Reading a minibinder interface on an IS66 family transposase

The binder covers a mostly helical patch on an IS66 family transposase protein from Gemmataceae. A tryptophan, a cysteine, leucines, alanines and glycines give this surface its nonpolar stretches, with charged and polar side chains around them.

The target sequence is: MTTIGVLNLTRRYWQCRCGTEGAYAADAVIGLDQRVSKVVQKHACRLAADVSFAKSREHLREMLGVSLAPETVRALVEAHGRAMSTFQPNDEATAKTFRRAEGEVELAVDAGKVNTREQGWKDLKIAVIPKREAGLPVAPDRWQEDRLPKATAVVSFAMIAASKVFRKTWDPSLRRLGVAELSRVQALGDGASWIWKSTAHVLPNCTETLDIYHAGARVSACTQKVFGEGTPEATASFERGRTLLLREGWAGVCKWVGELLAVESVEERARRQNATEKLLGYFAKHTKRLNYRDQLASGRAIGSGAVEGQAKTLGLRLKTRGARWLKKNVRPMASLVCVRNSVQWQAYWSLAA

The starting design, an 86-residue minibinder, is: MTNEEIVDILYQEYVKYVGKKIDDEKEAREFLSIIAEIVNIGLPLNAAIAFAQRILKFFAKGMMSAEELKEELRRMARSMYEEKKQ

Predicted starting complex, target first:
């Protein structure tokens, strides 16, 4: 038997399955020897970031002629994920790459869900830190044009944790990346208070922007309450309200609400007053984050598409049908996805030599 | 109508709406003075009454500082004035 299975048996003999740790980054962590090459391990991790371990094993066999035991693929990928979790906050090589990349820094923070065996569905907190050159400056009425260039560098983090613990994961990295010294950092997120508390703690001087799609959804919900779902009046009012929000922030929302209340019927006005109350209250909590005109004029983002994309990628990997994860394995797999989709991928495999 | 007359109407309608007097009447009237300016620009008085009830409610709940609320109301007034001039 000359396959990886034979090598795996010989490797077990050498190691006695004692799980030696130490001198090699990844190999020492997972107890693998030189018989599973670095190229095969890198490929296994690349595949496992995107597809199940079973499919990763299948692809390795079909494309490279490599046959690994299923538990070997899982063990090596999870060991690399654990190593990546330690690597990310301590990575010096990626800090140089990120600092030299062109553009300004964004911080997008959100949460997804992952199903754990121990506690059911838990929040997977996500932070994505792209660097992006200024896009096409536009007036608010052109906000939906394809105006932003691709990020020149990305670093991201994800884990199940309380917000304070999660913040400590990426705080040292922000210092290494030089982000705290930058004057033009932008934070983007939805209306969840933990996001803004974390952002204010780490980057007290950043520009905060409430994601326009989440803000727009609140305007849309209000128009549906006032005019009914799918009516031409709801659509027209939504477009007006969103335009005012984009141009003028909270004052624009107030102007829009004033327009809605300008009806003769006492009963209809009272109904509209009730329909708009929660909307006004929601935006009142975010008045400094409704800076869309300024961000559009500066060629900056007004949506958290980067973190939404990462949350989707993490969800596709971690929410497979029927999958429930041991909590100890969520962090390694989340770290693998984050490193795979970042400037840290190349640096990790250089160090893991 | 004078701004003072509008403010008095807005204040009395607010007190009627909440069923009690506001602890800081003088500060509430400062907000309502800006809303009275908005009425004179073009917001119908009945809409202003309904609007003022929500704005003072937010202030009473501590959702915005007095300075933030005044600044935002003045920005609304400027926007309406500039749009009306077109």
């Amino acid at each position: 038997m000359t396959t990886i299975g034979v090598l795996n048996l010989t490797r077990r003999y050498w190691q006695c399955r004692c799980g030696t740790e130490g001198a090699y980054a990844a190999d020492a962590v997972i107890g693998l020897d030189q018989r599973v090459s670095k190229v095969v391990q890198k490929h296994a991790c690349r595949l496992a970031a995107d597809v199940s371990f079973a499919k990763s094993r299948e692809h390795l066999r079909e494309m490279l002629g490599v046959s690994l035991a299923p538990e070997t693929v899982r063990a090596l990928v999870e060991a690399h994920g654990r190593a990546m979790s330690t690597f990310q906050p301590n990575d010096e090589a990626t800090a140089k790459t990120f600092r030299r990349a062109e553009g300004e820094v964004e911080l997008a923070v959100d949460a997804g869900k992952v199903n754990t065996r121990e506690q059911g569905w838990k929040d997977l907190k996500i932070a994505v830190i792209p660097k992006r050159e200024a896009g096409l400056p536009v007036a608010p009425d052109r906000w939906q044009e394809d105006r932003l260039p691709k990020a020149t560098a990305v670093v991201s983090f994800a884990m199940i944790a309380a917000s304070k613990v999660f913040r400590k994961t990426w705080d040292p990295s922000l210092r290494r990346l030089g982000v705290a010294e930058l004057s033009r950092v932008q934070a983007l997120g939805d209306g969840a208070s933990w996001i803004w508390k974390s952002t204010a703690h780490v980057l007290p001087n950043c520009t905060e922007t409430l994601d326009i799609y989440h803000a727009g959804a609140r305007v849309s919900a209000c128009t549906q309450k006032v005019f009914g779902e799918g009516t031409p009046e709801a659509t027209a009012s939504f477009e007006r309200g969103r335009t005012l929000l984009l141009r003028e922030g909270w004052a624009g929302v107030c102007k829009w609400v004033g327009e809605l209340l300008a009806v003769e019927s006492v009963e209809e006005r009272a109904r509209r007053q009730n329909a708009t109350e929660k909307l006004l209250g929601y935006f009142a909590k975010h008045t400094k984050r409704l800076n869309y005109r300024d961000q559009l004029a500066s060629g900056r983002a007004i949506g958290s598409g980067a973190v939404e994309g990462q949350a989707k990628t993490l969800g596709l990997r971690l929410k497979t049908r029927g999958a429930r994860w041991l909590k100890k394995n969520v962090r390694p797999m989340a770290s693998l996805v984050c490193v795979r989709n970042s400037v840290q991928w190349q640096a990790y495999w250089s160090l893991a030599a | 109508m004078t701004n003072e007359e509008i403010v008095d109407i807005l204040y009395q309608e607010y007190v009627k709406y909440v069923g009690k007097k506001i602890d800081d009447e003088k500060e509430a009237r400062e907000f309502l003075s800006i809303i009275a300016e908005i009425v004179n620009i073009g917001l119908p008085l009945n809409a202003a009454i309904a609007f003022a009830q929500r704005i003072l409610k937010f202030f009473a709940k501590g959702m915005m500082s007095a300075e933030e609320l005044k600044e935002e109301l003045r920005r609304m007034a400027r926007s309406m004035y500039e749009e009306k001039k077109q």

The binder meets the target with its third and fourth helices and the loops leading into them. Every structure and outcome here is computed, from models judged at the interface, and none is measured. Each variant makes one mutation in the parent, the best design so far. Residues numbered in the 200s always belong to the target.

What does A47Q do? The binder's Ala47, in helix 3, rests against the target's Leu261 and Ala262.

Prediction: The variant ranks far lower, and the parent stays. No reliable bound arrangement emerges, so the reason is an inference: a site that fits a methyl group probably lacks room for glutamine.

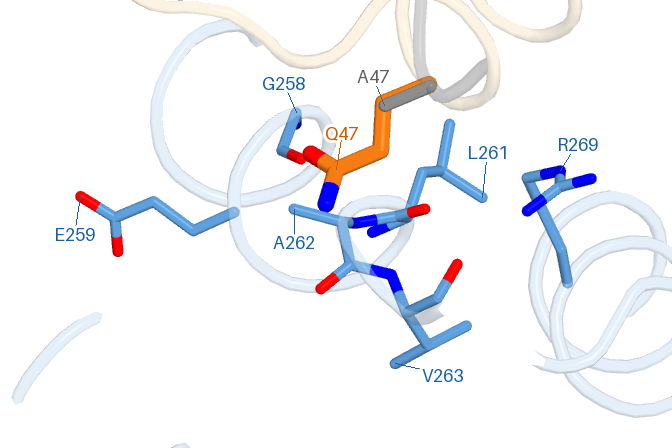
A47Q overlaid on the parent's pose, with the old side chain in gray, the new one in orange and target residues, including Leu261 and Ala262, in blue. The close-ups each come from a single predicted structure, whose polar contacts are dashed; the text goes by what most predictions agree on, which may be fewer bonds.

How does M80E fare? Met80, in binder helix 4, lies against the target's Lys255, and glutamate brings the opposite charge to that lysine.

Prediction: Predicted binding is greatly reduced, and the mutation is dropped. The complex cannot be modelled with confidence. Methionine may serve by covering the lysine's hydrocarbon stem, a job that suits a charged group poorly.

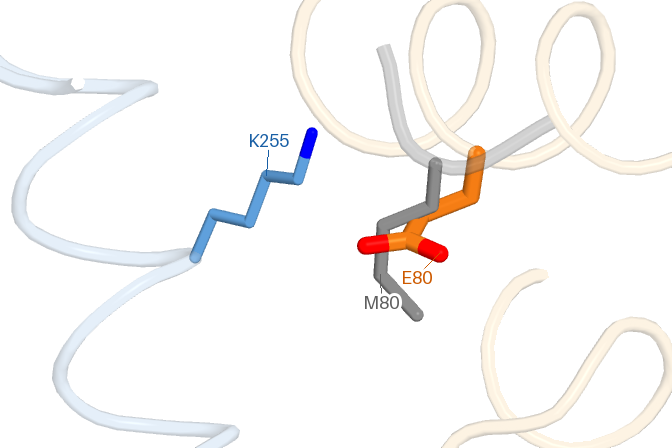
M80E placed on the parent's pose beside the target's Lys255.

What about F58L? Phe58, in helix 3, contacts the target's Leu280 and Gly281, and leucine is a smaller hydrophobic side chain.

Prediction: This variant ranks higher and becomes the parent. Leu58 keeps the contact with Leu280 and touches Ala284 in place of Gly281. A branched chain may settle against this helix more easily than a broad ring.

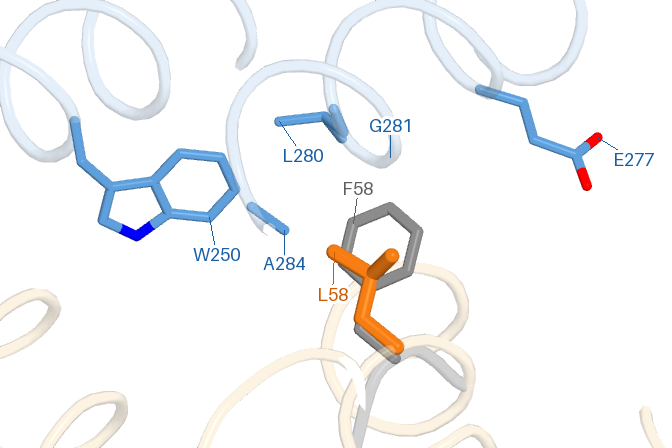
F58L with the target's Trp250, Leu280, Gly281 and Ala284.

What follows from R75K? In this parent, Arg75 of helix 4 only grazes the target's Ala251, and lysine preserves its positive charge.

Prediction: The ranking falls sharply, so arginine stays. The binder's placement becomes uncertain, and the faint original contact does not explain so large a loss.

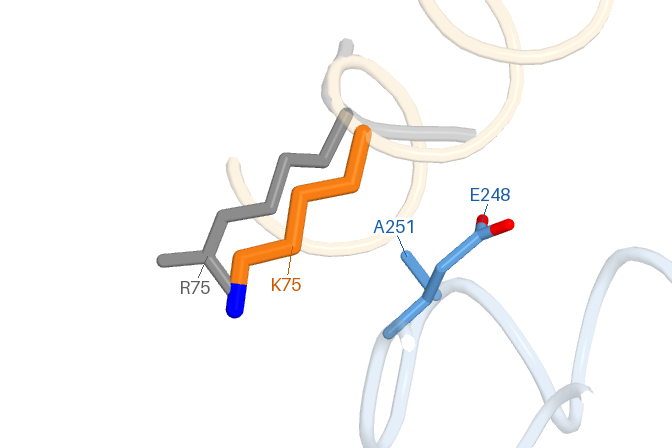
R75K superimposed on the parent's pose near the target's Glu248 and Ala251.

What is the effect of L43P? Leu43 sits in the loop before helix 3 and covers the target's Gly258.

Prediction: Modelled binding is much reduced, with no dependable complex, and Leu43 is retained. Glycine leaves an open spot on a helix that leucine can fill. Proline has less reach and may also bend the loop unfavorably.

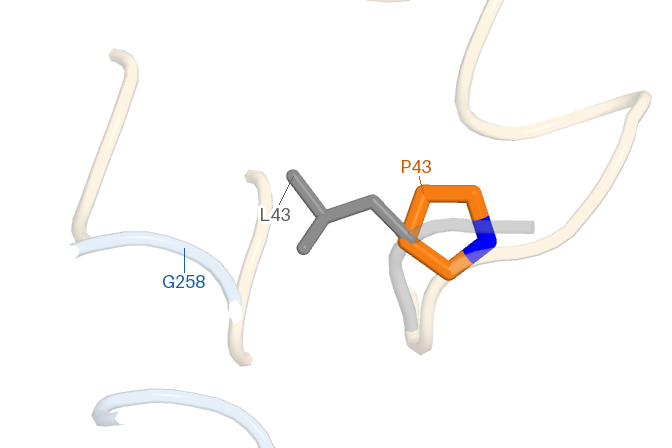
L43P on the parent's pose, next to the target's Gly258.

How does A50S compare? Ala50, in helix 3, touches the target's Leu261, Arg269 and Gln273, and its backbone hydrogen-bonds to Gln273.

Prediction: It ranks far below the parent and is set aside. The model gives no trustworthy placement. An added hydroxyl may be hard to accommodate among the side chains that surround it in this parent.

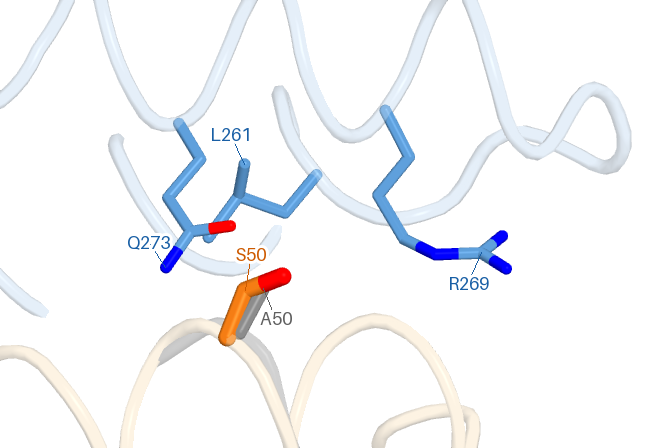
A50S laid over the parent's pose among the target's Leu261, Arg269 and Gln273.

What happens with F51L? The ring of Phe51, in helix 3, presses against the target's Cys254.

Prediction: Expected binding drops steeply, and the parent keeps its phenylalanine. The bound structure is too uncertain to read, but leucine plausibly falls short of Cys254 and leaves a gap.

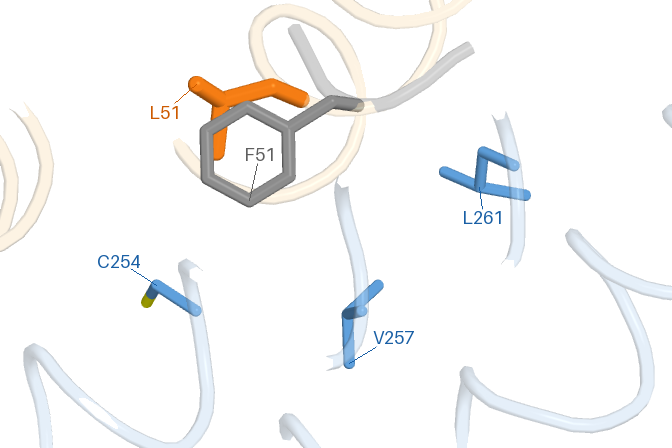
F51L overlaid on the parent's pose with the target's Cys254, Val257 and Leu261.

What does A47F bring? It puts a large hydrophobic ring where the binder's Ala47 meets the target's Leu261 and Ala262.

Prediction: The variant ranks far lower, without a convincing complex, and alanine stays. Polar glutamine and nonpolar phenylalanine both fare badly here, which points to size as the problem.

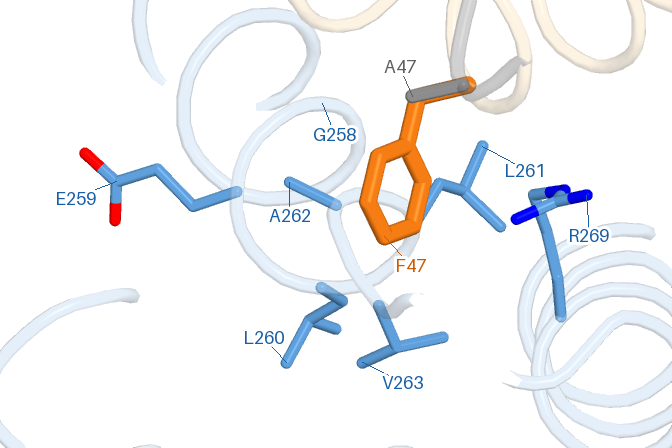
A47F set on the parent's pose near the target's Gly258, Leu261, Ala262 and Arg269.

How does I55L turn out? Ile55, in helix 3, contacts the target's Trp250, and leucine has the same atoms with the branch one carbon farther out.

Prediction: Predicted binding is improved, and I55L joins F58L in the parent. Leu55 still touches Trp250, while the binder's Lys57 loses its salt bridge to Glu277 and Leu58 loses contact with Ala284. These changes do not explain the gain, though leucine's greater preference for helices may contribute.

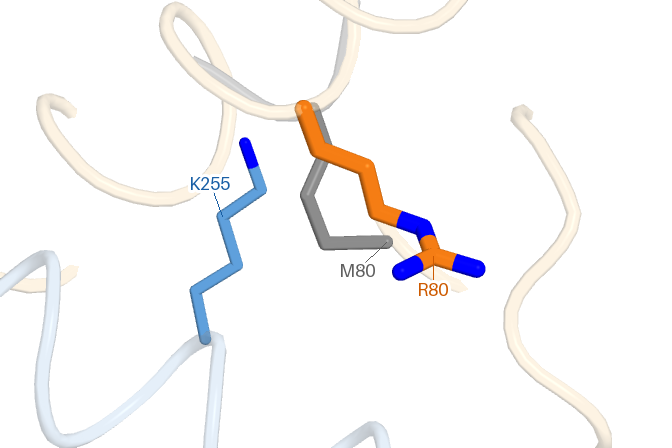
I55L beside the target's Trp250.

What comes of E68R? Glu68, in helix 4, touches and hydrogen-bonds to the target's Thr287 in this parent. Arginine is longer and reverses the charge.

Prediction: It ranks much lower and is not kept. No clear binding position is found. Arginine may crowd the site or be repelled by the target's nearby Lys288 and Arg289.

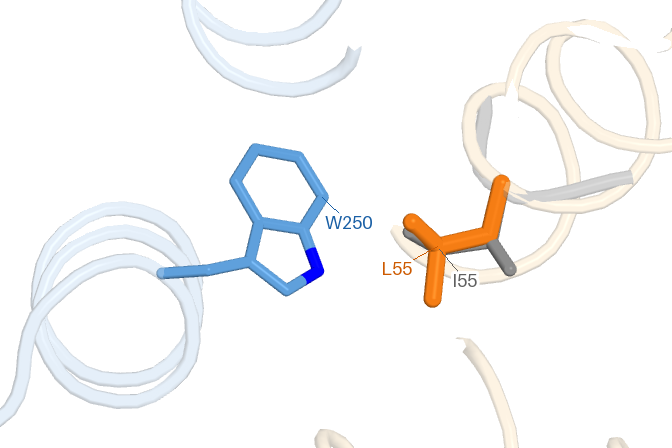
E68R superimposed on the parent's pose with the target's Thr287, Lys288 and Arg289.

What about E72D? Glu72, in helix 4, lies against the target's Trp250 and hydrogen-bonds to the backbone of Ala251. Aspartate carries the same charge on a shorter chain.

Prediction: Computed binding is heavily reduced, so glutamate remains. The modelled complex is unreliable, but length probably matters: glutamate can run along the tryptophan and still reach the backbone.

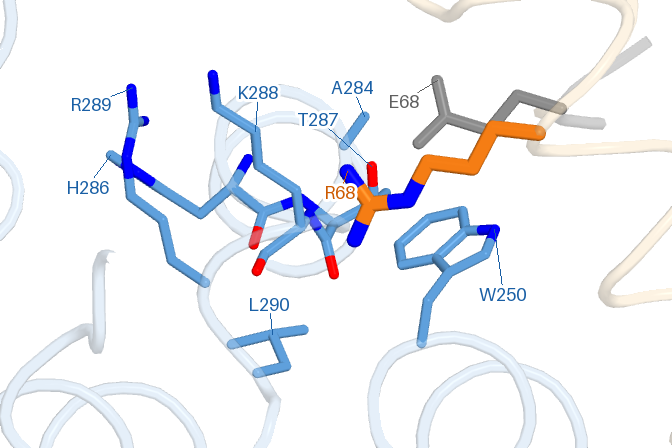
E72D with the target's Trp250, Ala251 and Thr287.

How does R54I fare? Arg54, in helix 3, touches the target's Gln273 and Glu277, hydrogen-bonds to Asn274 and forms a salt bridge with Glu277.

Prediction: The variant ranks higher, and R54I is carried forward. Ile54 gives up those polar bonds but contacts Thr276 and Leu280 as well as Gln273 and Glu277. The binder's Lys57 regains its salt bridge to Glu277 and Leu58 reaches Trp250, while the hydrogen bonds from Ala50 to Gln273 and from Glu68 to Thr287 disappear. Broader nonpolar packing seems to outweigh the losses, perhaps because Lys57 now partners the target's charge.

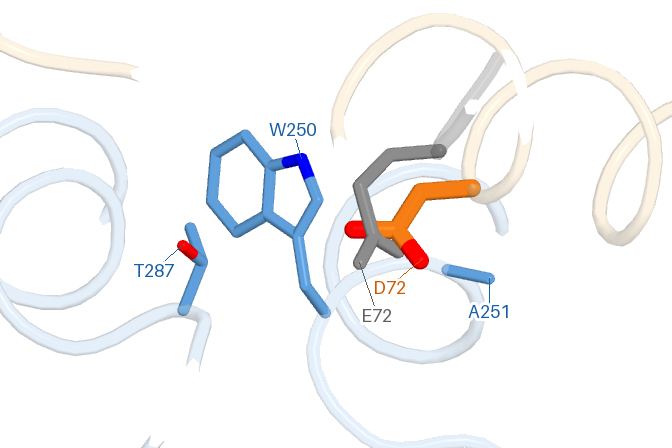
R54I among the target's Gln273, Asn274, Thr276, Glu277 and Leu280.

What does R75Y do? The binder's Arg75 has only a glancing contact with the target's Ala251, and tyrosine substitutes a neutral aromatic ring.

Prediction: Predicted binding is essentially unchanged, and the parent stands. Tyr75 rests on Glu248 and Ala251 and hydrogen-bonds to Arg293, while the binder's Leu58 leaves Trp250. The gains and the loss may cancel. Since tyrosine is tolerated and lysine is not, positive charge is unlikely to be what this position needs.

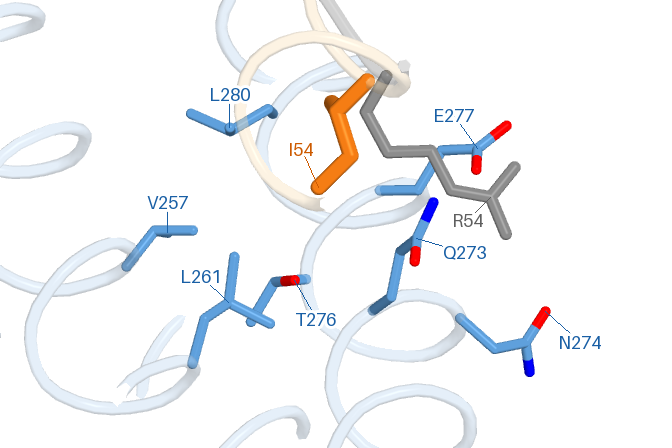
R75Y with the target's Glu248, Ala251 and Arg293.

What is the effect of M63L? Met63, in the loop between helices 3 and 4, lies across the target's Gly281 and Lys285.

Prediction: The two designs rank about level, and methionine stays. Leu63 merely brushes Ala284, so the methionine's contacts appear to contribute little.

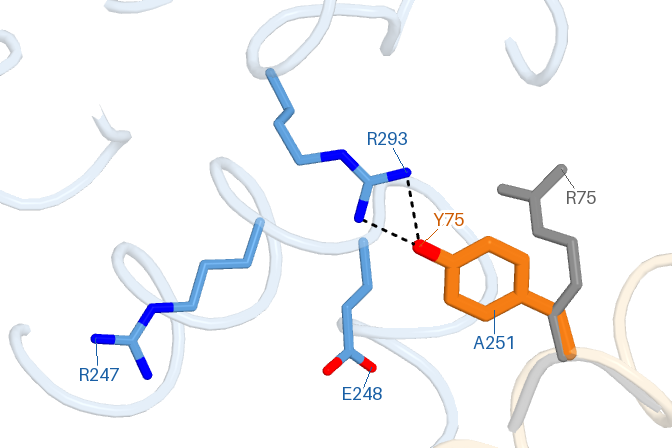
M63L near the target's Gly281, Ala284 and Lys285.

How does A50S behave in the current parent? The binder's Ala50 still touches the target's Leu261, Arg269 and Gln273, now without the backbone hydrogen bond.

Prediction: The ranking is about the same, and alanine is retained. Ser50 keeps those contacts and hydrogen-bonds to Gln273, which may just repay the cost of taking a hydroxyl out of water. The same mutation ranks far lower before I55L and R54I are present, so its effect appears to depend on its surroundings, though no variant shows which mutation makes the difference.

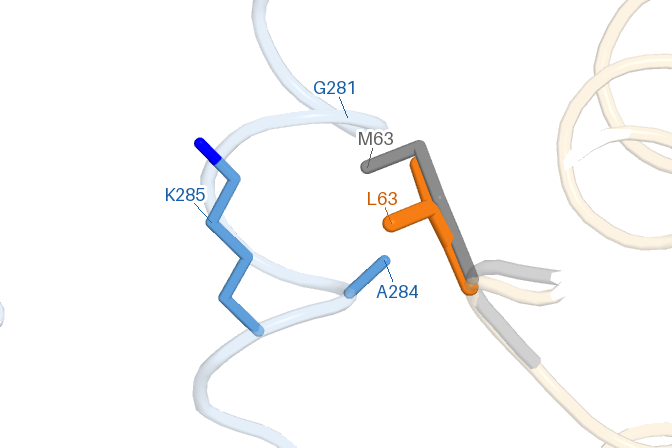
A50S with the target's Leu261, Arg269 and Gln273.

The best design overall carries F58L, I55L and R54I. It ranks far higher than the start, and its interface is predicted with confidence.

Its sequence is: MTNEEIVDILYQEYVKYVGKKIDDEKEAREFLSIIAEIVNIGLPLNAAIAFAQILLKLFAKGMMSAEELKEELRRMARSMYEEKKQ

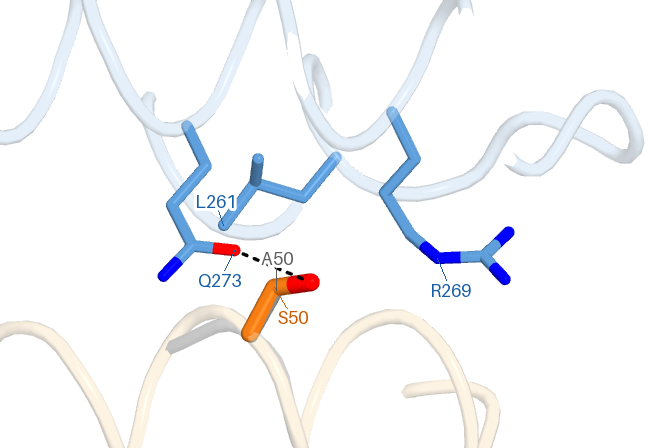

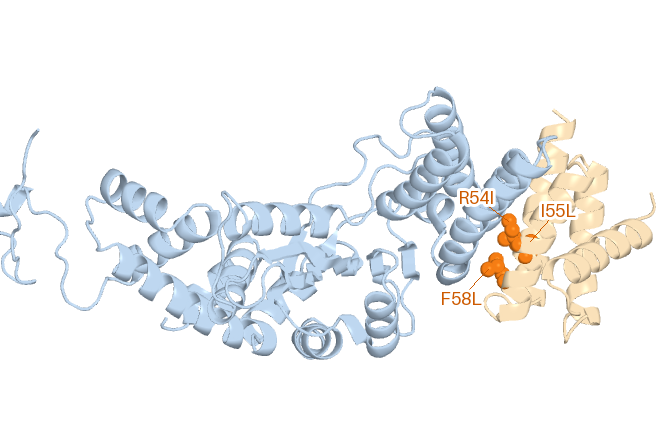

The whole final complex, with the target in pale blue, the binder in pale orange and the side chains changed by R54I, I55L and F58L as orange spheres.

The predictions favor a binder whose helix 3 matches nonpolar side chains to the space available. That means alanine at 47 against the target's Leu261 and Ala262, a small residue at 50, where alanine is safer than serine, and phenylalanine at 51 over Cys254. Medium aliphatic side chains do best among those tried at 54 and 58, around the target's Leu280. Leucine is also preferred at 55, although it makes no direct target contact in the final model.

Around that core, the models favor the binder's Leu43 over Gly258, Met80 along Lys255 and the full reach of Glu72 toward Trp250 and the Ala251 backbone. The binder's Met64 and Met76 add packing, and Gln53, Lys57, Ser79 and Glu83 add polar bonds, though no variant tests them. Position 63 accepts leucine and position 75 accepts tyrosine, with no predicted gain. The changes to avoid are bulk at 47, proline at 43, a smaller side chain at 51 or 72, either charge at 80, arginine at 68 and lysine at 75.